# Fitting an antibody to a Panacea domain protein

A lysine on one of the target's loops sits between aspartates and an arginine of the starting antibody's heavy chain. Nearby, the light chain lies across a helix and a second loop. The target is a Panacea domain-containing protein from Helicobacter pylori, possibly just one domain of it.

Target sequence: MKALDAAKILINLSLDNQKPITNLKLQKMLYIAQAESDSKLIKEDFQAWDYGPVIPDVYRNFCINGSTPITKREEIPNNKYRII

Starting antibody Fv: VH: EVQLEESGPELVKPGASVKISCKASGYNITDYRMNWLRQKPGQGLEWIGWVDDDYTNYNEKFKDKATLTADTSSSIVYMHLSSLTSDDNAVYFCTRGAGLMRLDYWGEGTLLTVSS VL: DILMTQTPLSLPVSLGDQASISCRSSQSLDGFGDIIMLEWYLQKPGQSPTLLIYKVSNRHSGVPDRFSGSGSGTDFTLKISRVEAEDLGVYYCFQSMASPRTFGAGTKLEVK

Backbone model:
Amino acid sequence: MKALDAAKILINLSLDNQKPITNLKLQKMLYIAQAESDSKLIKEDFQAWDYGPVIPDVYRNFCINGSTPITKREEIPNNKYRII
Amino acid sequence: EVQLEESGPELVKPGASVKISCKASGYNITDYRMNWLRQKPGQGLEWIGWVDDDYTNYNEKFKDKATLTADTSSSIVYMHLSSLTSDDNAVYFCTRGAGLMRLDYWGEGTLLTVSS
Amino acid sequence: DILMTQTPLSLPVSLGDQASISCRSSQSLDGFGDIIMLEWYLQKPGQSPTLLIYKVSNRHSGVPDRFSGSGSGTDFTLKISRVEAEDLGVYYCFQSMASPRTFGAGTKLEVK
Repeated sequence: MKALDAAKILINLSLDNQKPITNLKLQKMLYIAQAESDSKLIKEDFQAWDYGPVIPDVYRNFCINGSTPITKREEIPNNKYRII
Repeated sequence: EVQLEESGPELVKPGASVKISCKASGYNITDYRMNWLRQKPGQGLEWIGWVDDDYTNYNEKFKDKATLTADTSSSIVYMHLSSLTSDDNAVYFCTRGAGLMRLDYWGEGTLLTVSS
Repeated sequence: DILMTQTPLSLPVSLGDQASISCRSSQSLDGFGDIIMLEWYLQKPGQSPTLLIYKVSNRHSGVPDRFSGSGSGTDFTLKISRVEAEDLGVYYCFQSMASPRTFGAGTKLEVK
């Protein structure tokens, strides 16, 4: 799946659990989800940033939140994929 | 049983192109990624990139040298190497990977010799 | 690119000895401090590489327990408690945290 689609699923799960996540926490969750998978999951490779492994397109998509938690629920067009 | 069968040794002239194949069996190739590595004579391993049914990712060093494709109907992945020079002399491996990692099954390697 | 530096490049041993191979990354592999994508591979003479250790310390299926991995941050170690003849070859560390994925230059384990 695209990293942005996985990110949207994770954001919505965080909102369902009443524990909104920051953009950087989102990157951490994407990395852990891919690192624990025994098969392919996220199509994009991570880049080495000072803060850790990041998918730049996902980071840029949510950078308007700065360091604050993401509170806007996302629309999920295809929902067959699981995140941890 | 998982097996990766690479095409046989290649002997080519400078400036030519070559297409190396890796046939996968014993698993569904759409569930994994096929990585390609290079090992020059007497040297270590270099990651070239990976390909799956939809996407490719390349080491920037190889983006103008290698093109990776997959034919999922035949379970074969290909690496096309262009503008060959003696710097491209190496054994080329295909290897199956999950997500970020675990190159758990490897082809036997394809020896490429570029000779004048 | 993340540079992976292995020491020593050549490690002569007597069979039955303990062997220790170091791998140092140019950048922390801790990621966000949780999962470290650092692996070890063995290439025996005339063969393709094989996976030994993934995520620093997890042995791949069929790998004997005399192999152990450890480390964090930039400093990683592979240990072989009792070297056997089948363990001879070149050992590579490998990081897959970030693109491009990179190997160390290798450590050749050989008999004195």

Every structure and effect on binding here is a model's prediction, and none has been measured. H: and L: mark the antibody's heavy and light chains, each numbered sequentially, and target residues have no prefix. Each mutant is made from the running best and compared with it.

## The K40 loop and CDR-L3

What does H:R33->L / L:M97->A do?

Result: Predicted binding is greatly reduced. H:R33 had lain against K40 and hydrogen bonded to the I42 backbone, which a leucine side chain cannot do. L:M97 had covered Y31 and P53. The mutant cannot be placed reliably, so its new contacts are unknown.

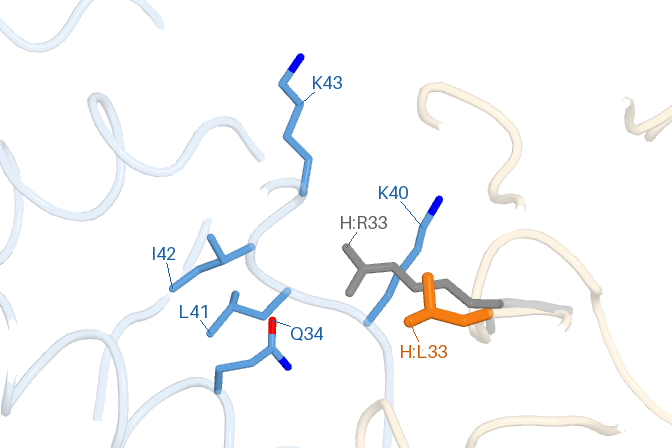
H:R33->L, overlaid on the earlier pose near K40 and I42, with the old side chain gray, the new one orange and target residues blue. Dashes in these pictures mark polar contacts in a single prediction; the text goes by what most predictions agree on, which may be fewer bonds.

How does H:D53->T / L:M37->S / L:A98->V fare?

Result: Predicted affinity decreases, again with an uncertain pose. Threonine cannot keep H:D53's salt bridge to K40, a plausible cost, but the light-chain swaps beside A35, Q47 and A48 could also contribute.

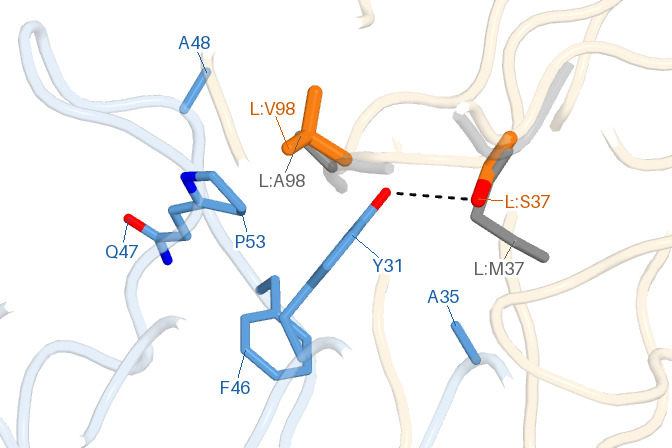
L:A98->V and L:M37->S with Y31, A35, F46 and A48.

What about H:A98->V / L:A98->V / L:S99->I?

Result: Predicted binding is improved. L:V98 extends beyond Q47 and A48 to F46 and P53, surfaces that suit a nonpolar side chain. H:V98 rests against D38, which alanine only grazed, and L:I99 keeps the backbone hydrogen bond with F46. All three swaps enter the running best.

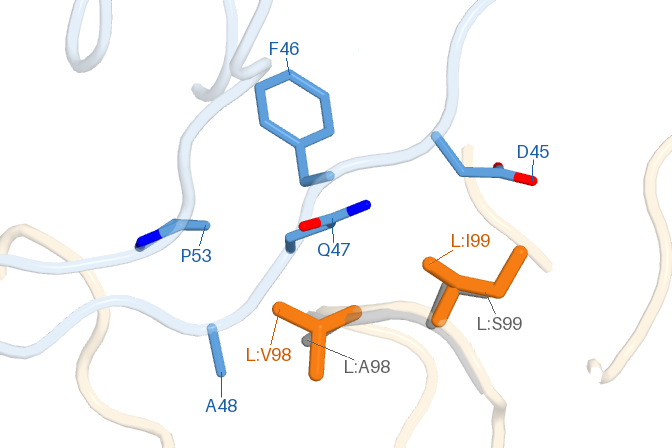
L:A98->V and L:S99->I with D45, F46, Q47, A48 and P53.

## CDR-L1, CDR-H1 and their neighbours

What follows from H:L103->P / L:G31->F?

Result: Predicted binding is stronger. Where glycine offered almost nothing, L:F31 lays a ring against Y51, G52 and P53. That added surface may explain the gain, though H:P103, with no lasting target contact, could help by shaping CDR-H3. Both are carried forward.

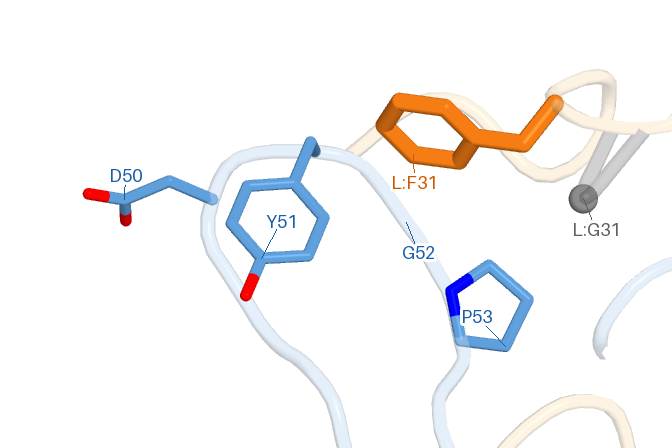
L:G31->F with Y51, G52 and P53.

How does the interface respond to H:D31->R / H:G97->I?

Result: Predicted affinity decreases. H:R31 only keeps the aspartate's backbone bond with K40, and H:I97 skims D38 as glycine did. H:W50 shifts from K43 toward D45, but the contacts offer no clear explanation.

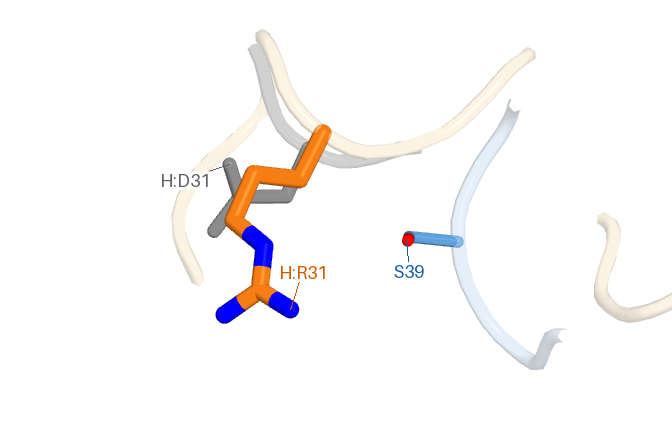
H:D31->R near S39.

And H:D31->R / L:M37->P?

Result: Predicted affinity increases. This time H:R31 forms a salt bridge with D38, while H:Y32 gains a hydrogen bond to D38 and H:R33 to S39. L:P37 settles against Y31, which methionine hardly reached. The arginine's charge suits D38, but its benefit seems to depend on the accompanying swaps. This mutant becomes the running best.

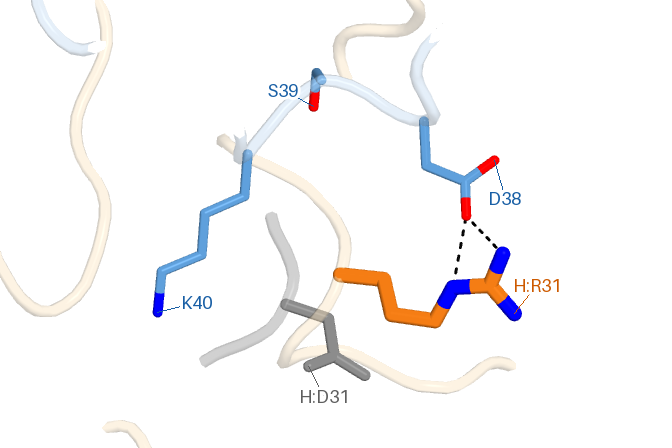
H:D31->R with D38, S39 and K40.

## The charged stretch from D38 to K43

What happens with H:R31->D / H:Y55->R / H:V98->E?

Result: Predicted binding is weaker. The salt bridge to D38 disappears, H:E98 brings negative charge near D38, and H:R55 brings positive charge near K43. Lost attraction and added repulsion may both count.

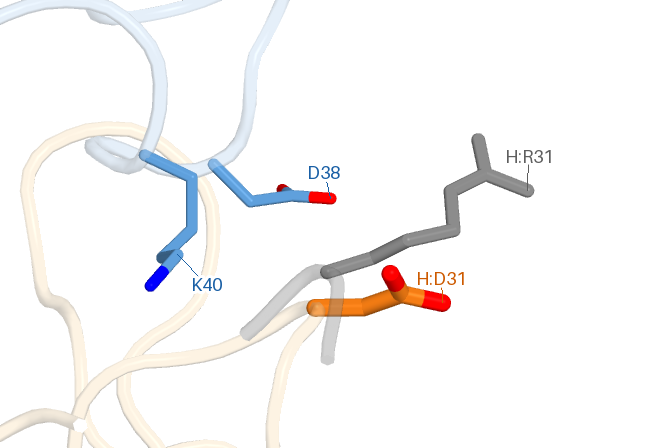
H:R31->D with D38 and K40.

Where does H:D52->E / H:G99->Y lead?

Result: Predicted affinity falls sharply. H:E52 gains a salt bridge with K40, but H:Y99 loses glycine's backbone bonds to Q34, S37 and D38. A large ring probably prevents the close approach those bonds need.

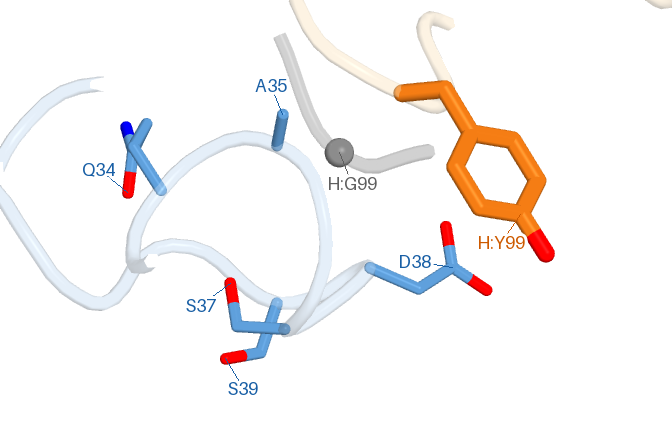
H:G99->Y with Q34, S37 and D38.

How about H:Y32->K / H:Y55->R / L:V98->F?

Result: Predicted binding is much weaker. H:K32 trades tyrosine's hydrogen bond and packing for a salt bridge with D38, while H:R31 loses contact with D38 and K40. H:R55 again sets like charge beside K43, and L:F98 gives up F46 and Q47 while gaining G52. Any of these could outweigh the new charge pair.

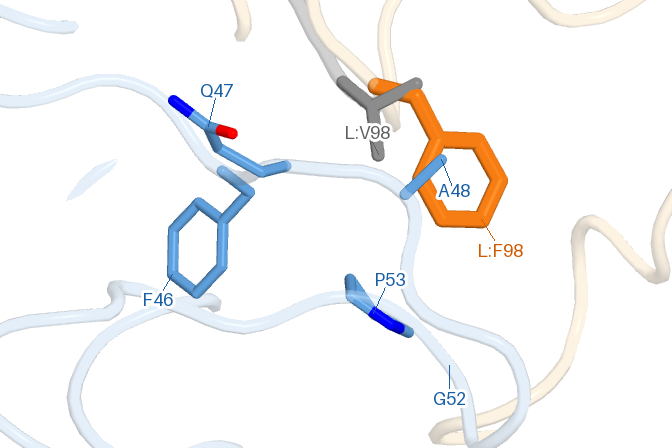
L:V98->F with F46, Q47, A48, G52 and P53.

What is the effect of H:R31->Y / H:G97->Y / L:D34->E?

Result: Predicted binding is strongly reduced. Each position gives something up: H:R31's salt bridge with D38, H:G97's backbone bond to S39, and L:D34's salt bridge with K28. H:Y32 and H:R33 also lose hydrogen bonds, suggesting a wider loosening around D38 and S39.

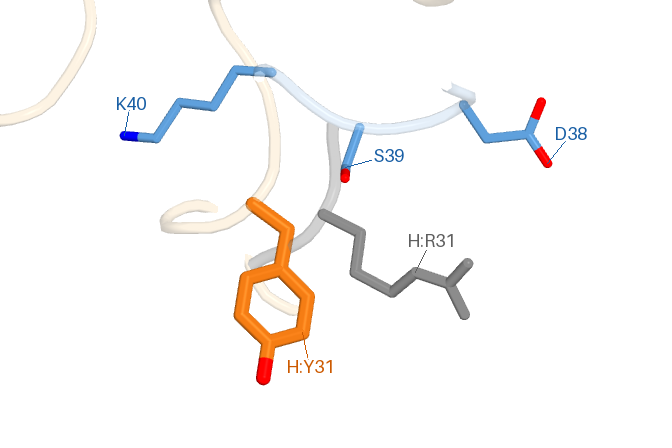
H:R31->Y with D38, S39 and K40.

What comes of H:R31->D / L:P37->L?

Result: Predicted affinity decreases. L:L37 reaches A35 as well as Y31, but H:D31 cannot pair with the acidic D38. The neighbouring hydrogen bonds to D38 and S39 vanish again, so the arginine may help organize them.

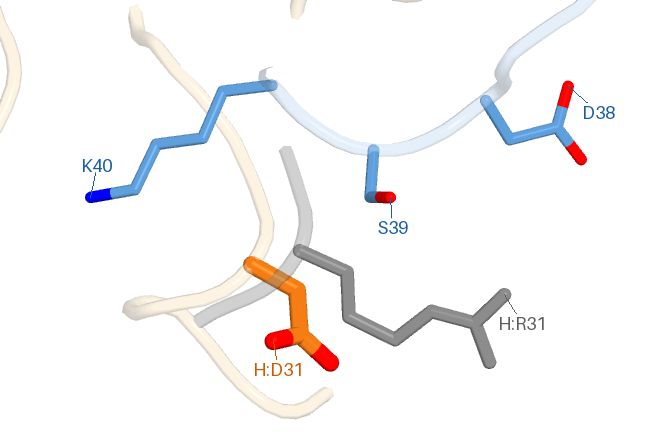
H:R31->D beside D38, S39 and K40.

## Around Y31, P53 and D45

How does H:D52->F / L:F32->I compare?

Result: Predicted binding is far weaker, and no dependable pose emerges. L:F32 had spanned Q27, K28, Y31 and P53, a patch isoleucine may be too short to cover. H:F52 also replaces an acid beside K40 with a bulky ring.

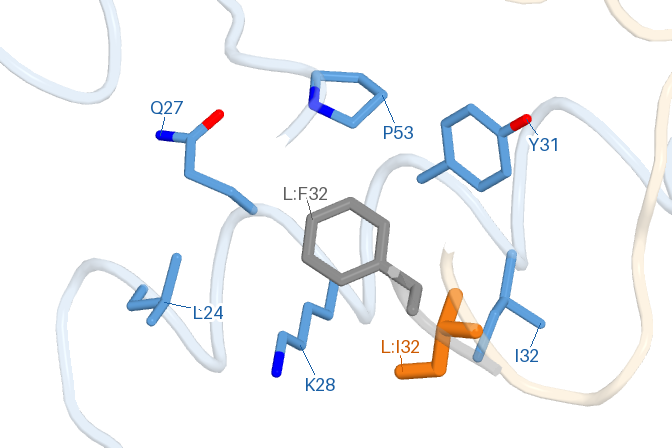
L:F32->I with Q27, K28, Y31 and P53.

What changes with H:R31->Y / H:W50->Y / L:M97->F?

Result: Predicted affinity drops steeply. L:F97 still meets Y31 and P53, but H:Y50 loses tryptophan's contact with K43 and hydrogen bond to D45, and H:Y31 forfeits the D38 salt bridge. The heavy-chain losses look the likelier cause.

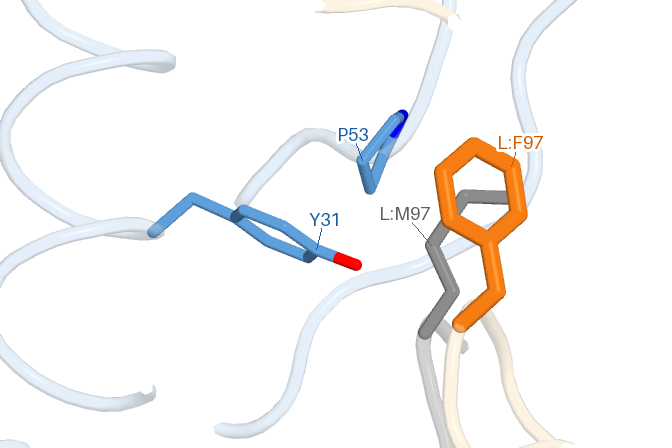
L:M97->F with Y31 and P53.

What does H:R33->S / L:I99->M bring?

Result: Predicted binding is greatly reduced. Serine only brushes K40 and loses the arginine's bonds to S39 and I42, while H:D53 and H:D54 lose their salt bridges with K40. L:M99 keeps its backbone bond with F46 but leaves D45. The long arginine plausibly holds the K40 loop in position.

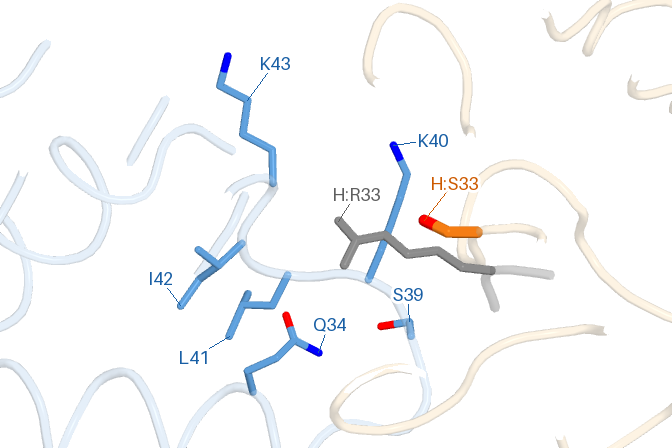
H:R33->S with S39, K40 and I42.

How does H:V98->E / L:V98->F / L:I99->R turn out?

Result: Predicted binding is much weaker. L:F98 again misses F46, L:R99 forms no salt bridge with D45, and H:W50 loses its hydrogen bond there. H:E98 stays as marginal as the valine was. These modest changes do not fully explain so large a drop.

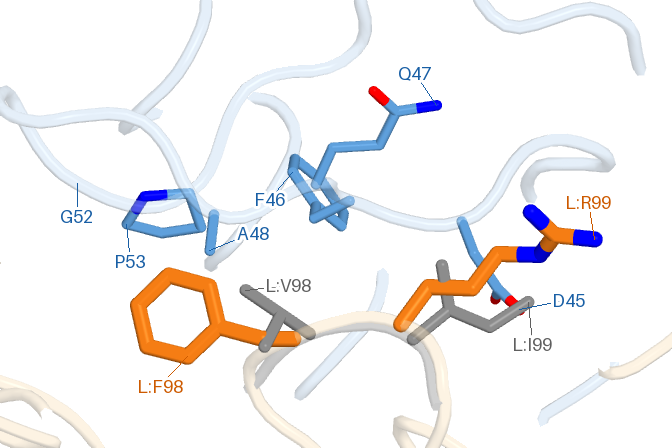
L:V98->F and L:I99->R with D45, F46, Q47, A48 and P53.

## The helix end and the F46 loop

What happens with H:G99->A / L:I35->T?

Result: Predicted binding is essentially unchanged. H:A99 preserves glycine's backbone bonds and touches A35, so a methyl group apparently fits. L:T35 exchanges contact with I32, A35 and E36 for contact with Y31, keeping its backbone bond there. Neither swap is retained.

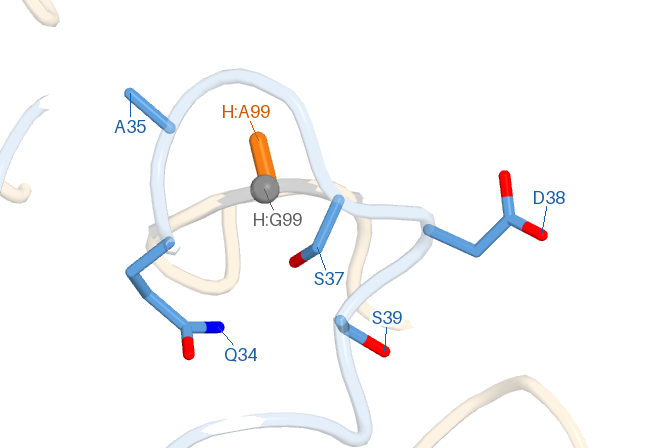
H:G99->A with Q34, A35, S37 and D38.

What about H:Y55->R / L:V98->G?

Result: Predicted affinity decreases. Glycine abandons F46, Q47 and P53 and scarcely reaches A48, probably leaving a gap. H:R55 stays against K43, where its charge may also be unwelcome.

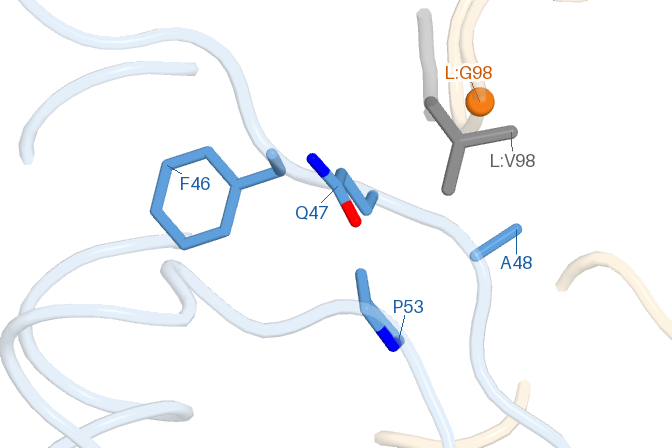
L:V98->G with F46, Q47, A48 and P53.

And how does L:I35->E / L:V98->A fare?

Result: Predicted affinity is about the same, so the running best stands. L:E35 keeps the backbone bond to Y31, though its charge lies near E36. L:A98 retains only Q47 and A48, while L:Q27 gains a hydrogen bond to the W49 backbone. Both positions seem to have some latitude.

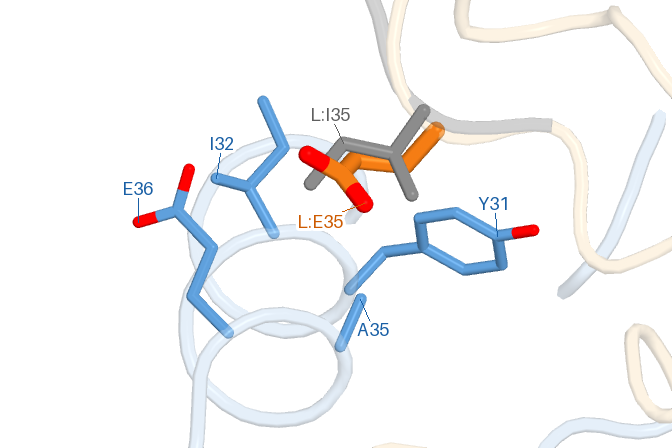
L:I35->E with Y31, I32, A35 and E36.

## What this target wants

The overall best carries H:D31->R / H:A98->V / H:L103->P / L:G31->F / L:M37->P / L:A98->V / L:S99->I. Its modelled interface is confident, and its predicted binding is far stronger than the starting antibody's.

Final sequence: VH: EVQLEESGPELVKPGASVKISCKASGYNITRYRMNWLRQKPGQGLEWIGWVDDDYTNYNEKFKDKATLTADTSSSIVYMHLSSLTSDDNAVYFCTRGVGLMRPDYWGEGTLLTVSS VL: DILMTQTPLSLPVSLGDQASISCRSSQSLDFFGDIIPLEWYLQKPGQSPTLLIYKVSNRHSGVPDRFSGSGSGTDFTLKISRVEAEDLGVYYCFQSMVIPRTFGAGTKLEVK

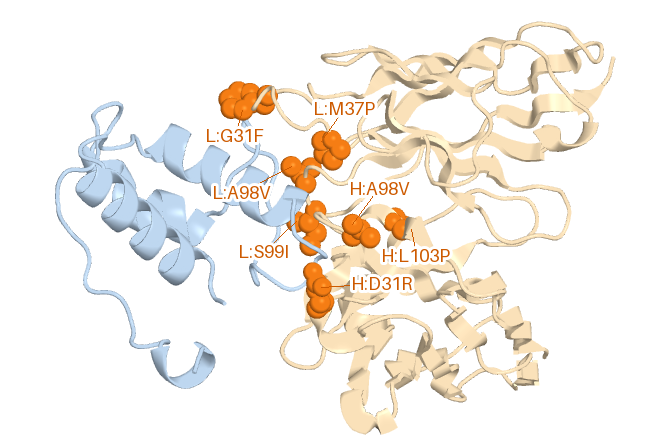
The final complex, with the target pale blue, the antibody pale orange and side chains that differ from the start as orange spheres.

Because swaps always came in groups, preferences at single positions are inferences. Along D38 to D45, the predictions favor matched charges and hydrogen bonds: H:R31 and H:Y32 at D38, H:R33 along the S39 to I42 backbone, aspartates at H:52 to H:54 around K40, and H:W50 and L:R101 at D45. They favor glycine at H:97 and glycine or alanine at H:99, where the backbone itself makes the bonds.

Across Y31, F46 and P53, they favor nonpolar cover: phenylalanines at L:31 and L:32, with H:L100, L:P37, L:M97 and valine or alanine at L:98. L:I99 pairs its backbone with F46. L:35 accepts varied side chains, and the salt bridge from L:D34 to K28 appears dispensable, since both mutants with unchanged predicted binding lack it.

The predictions argue against shortening H:R33, putting acids near D38 or arginine beside K43, crowding H:97 or H:99 with large side chains, and placing either phenylalanine or glycine at L:98.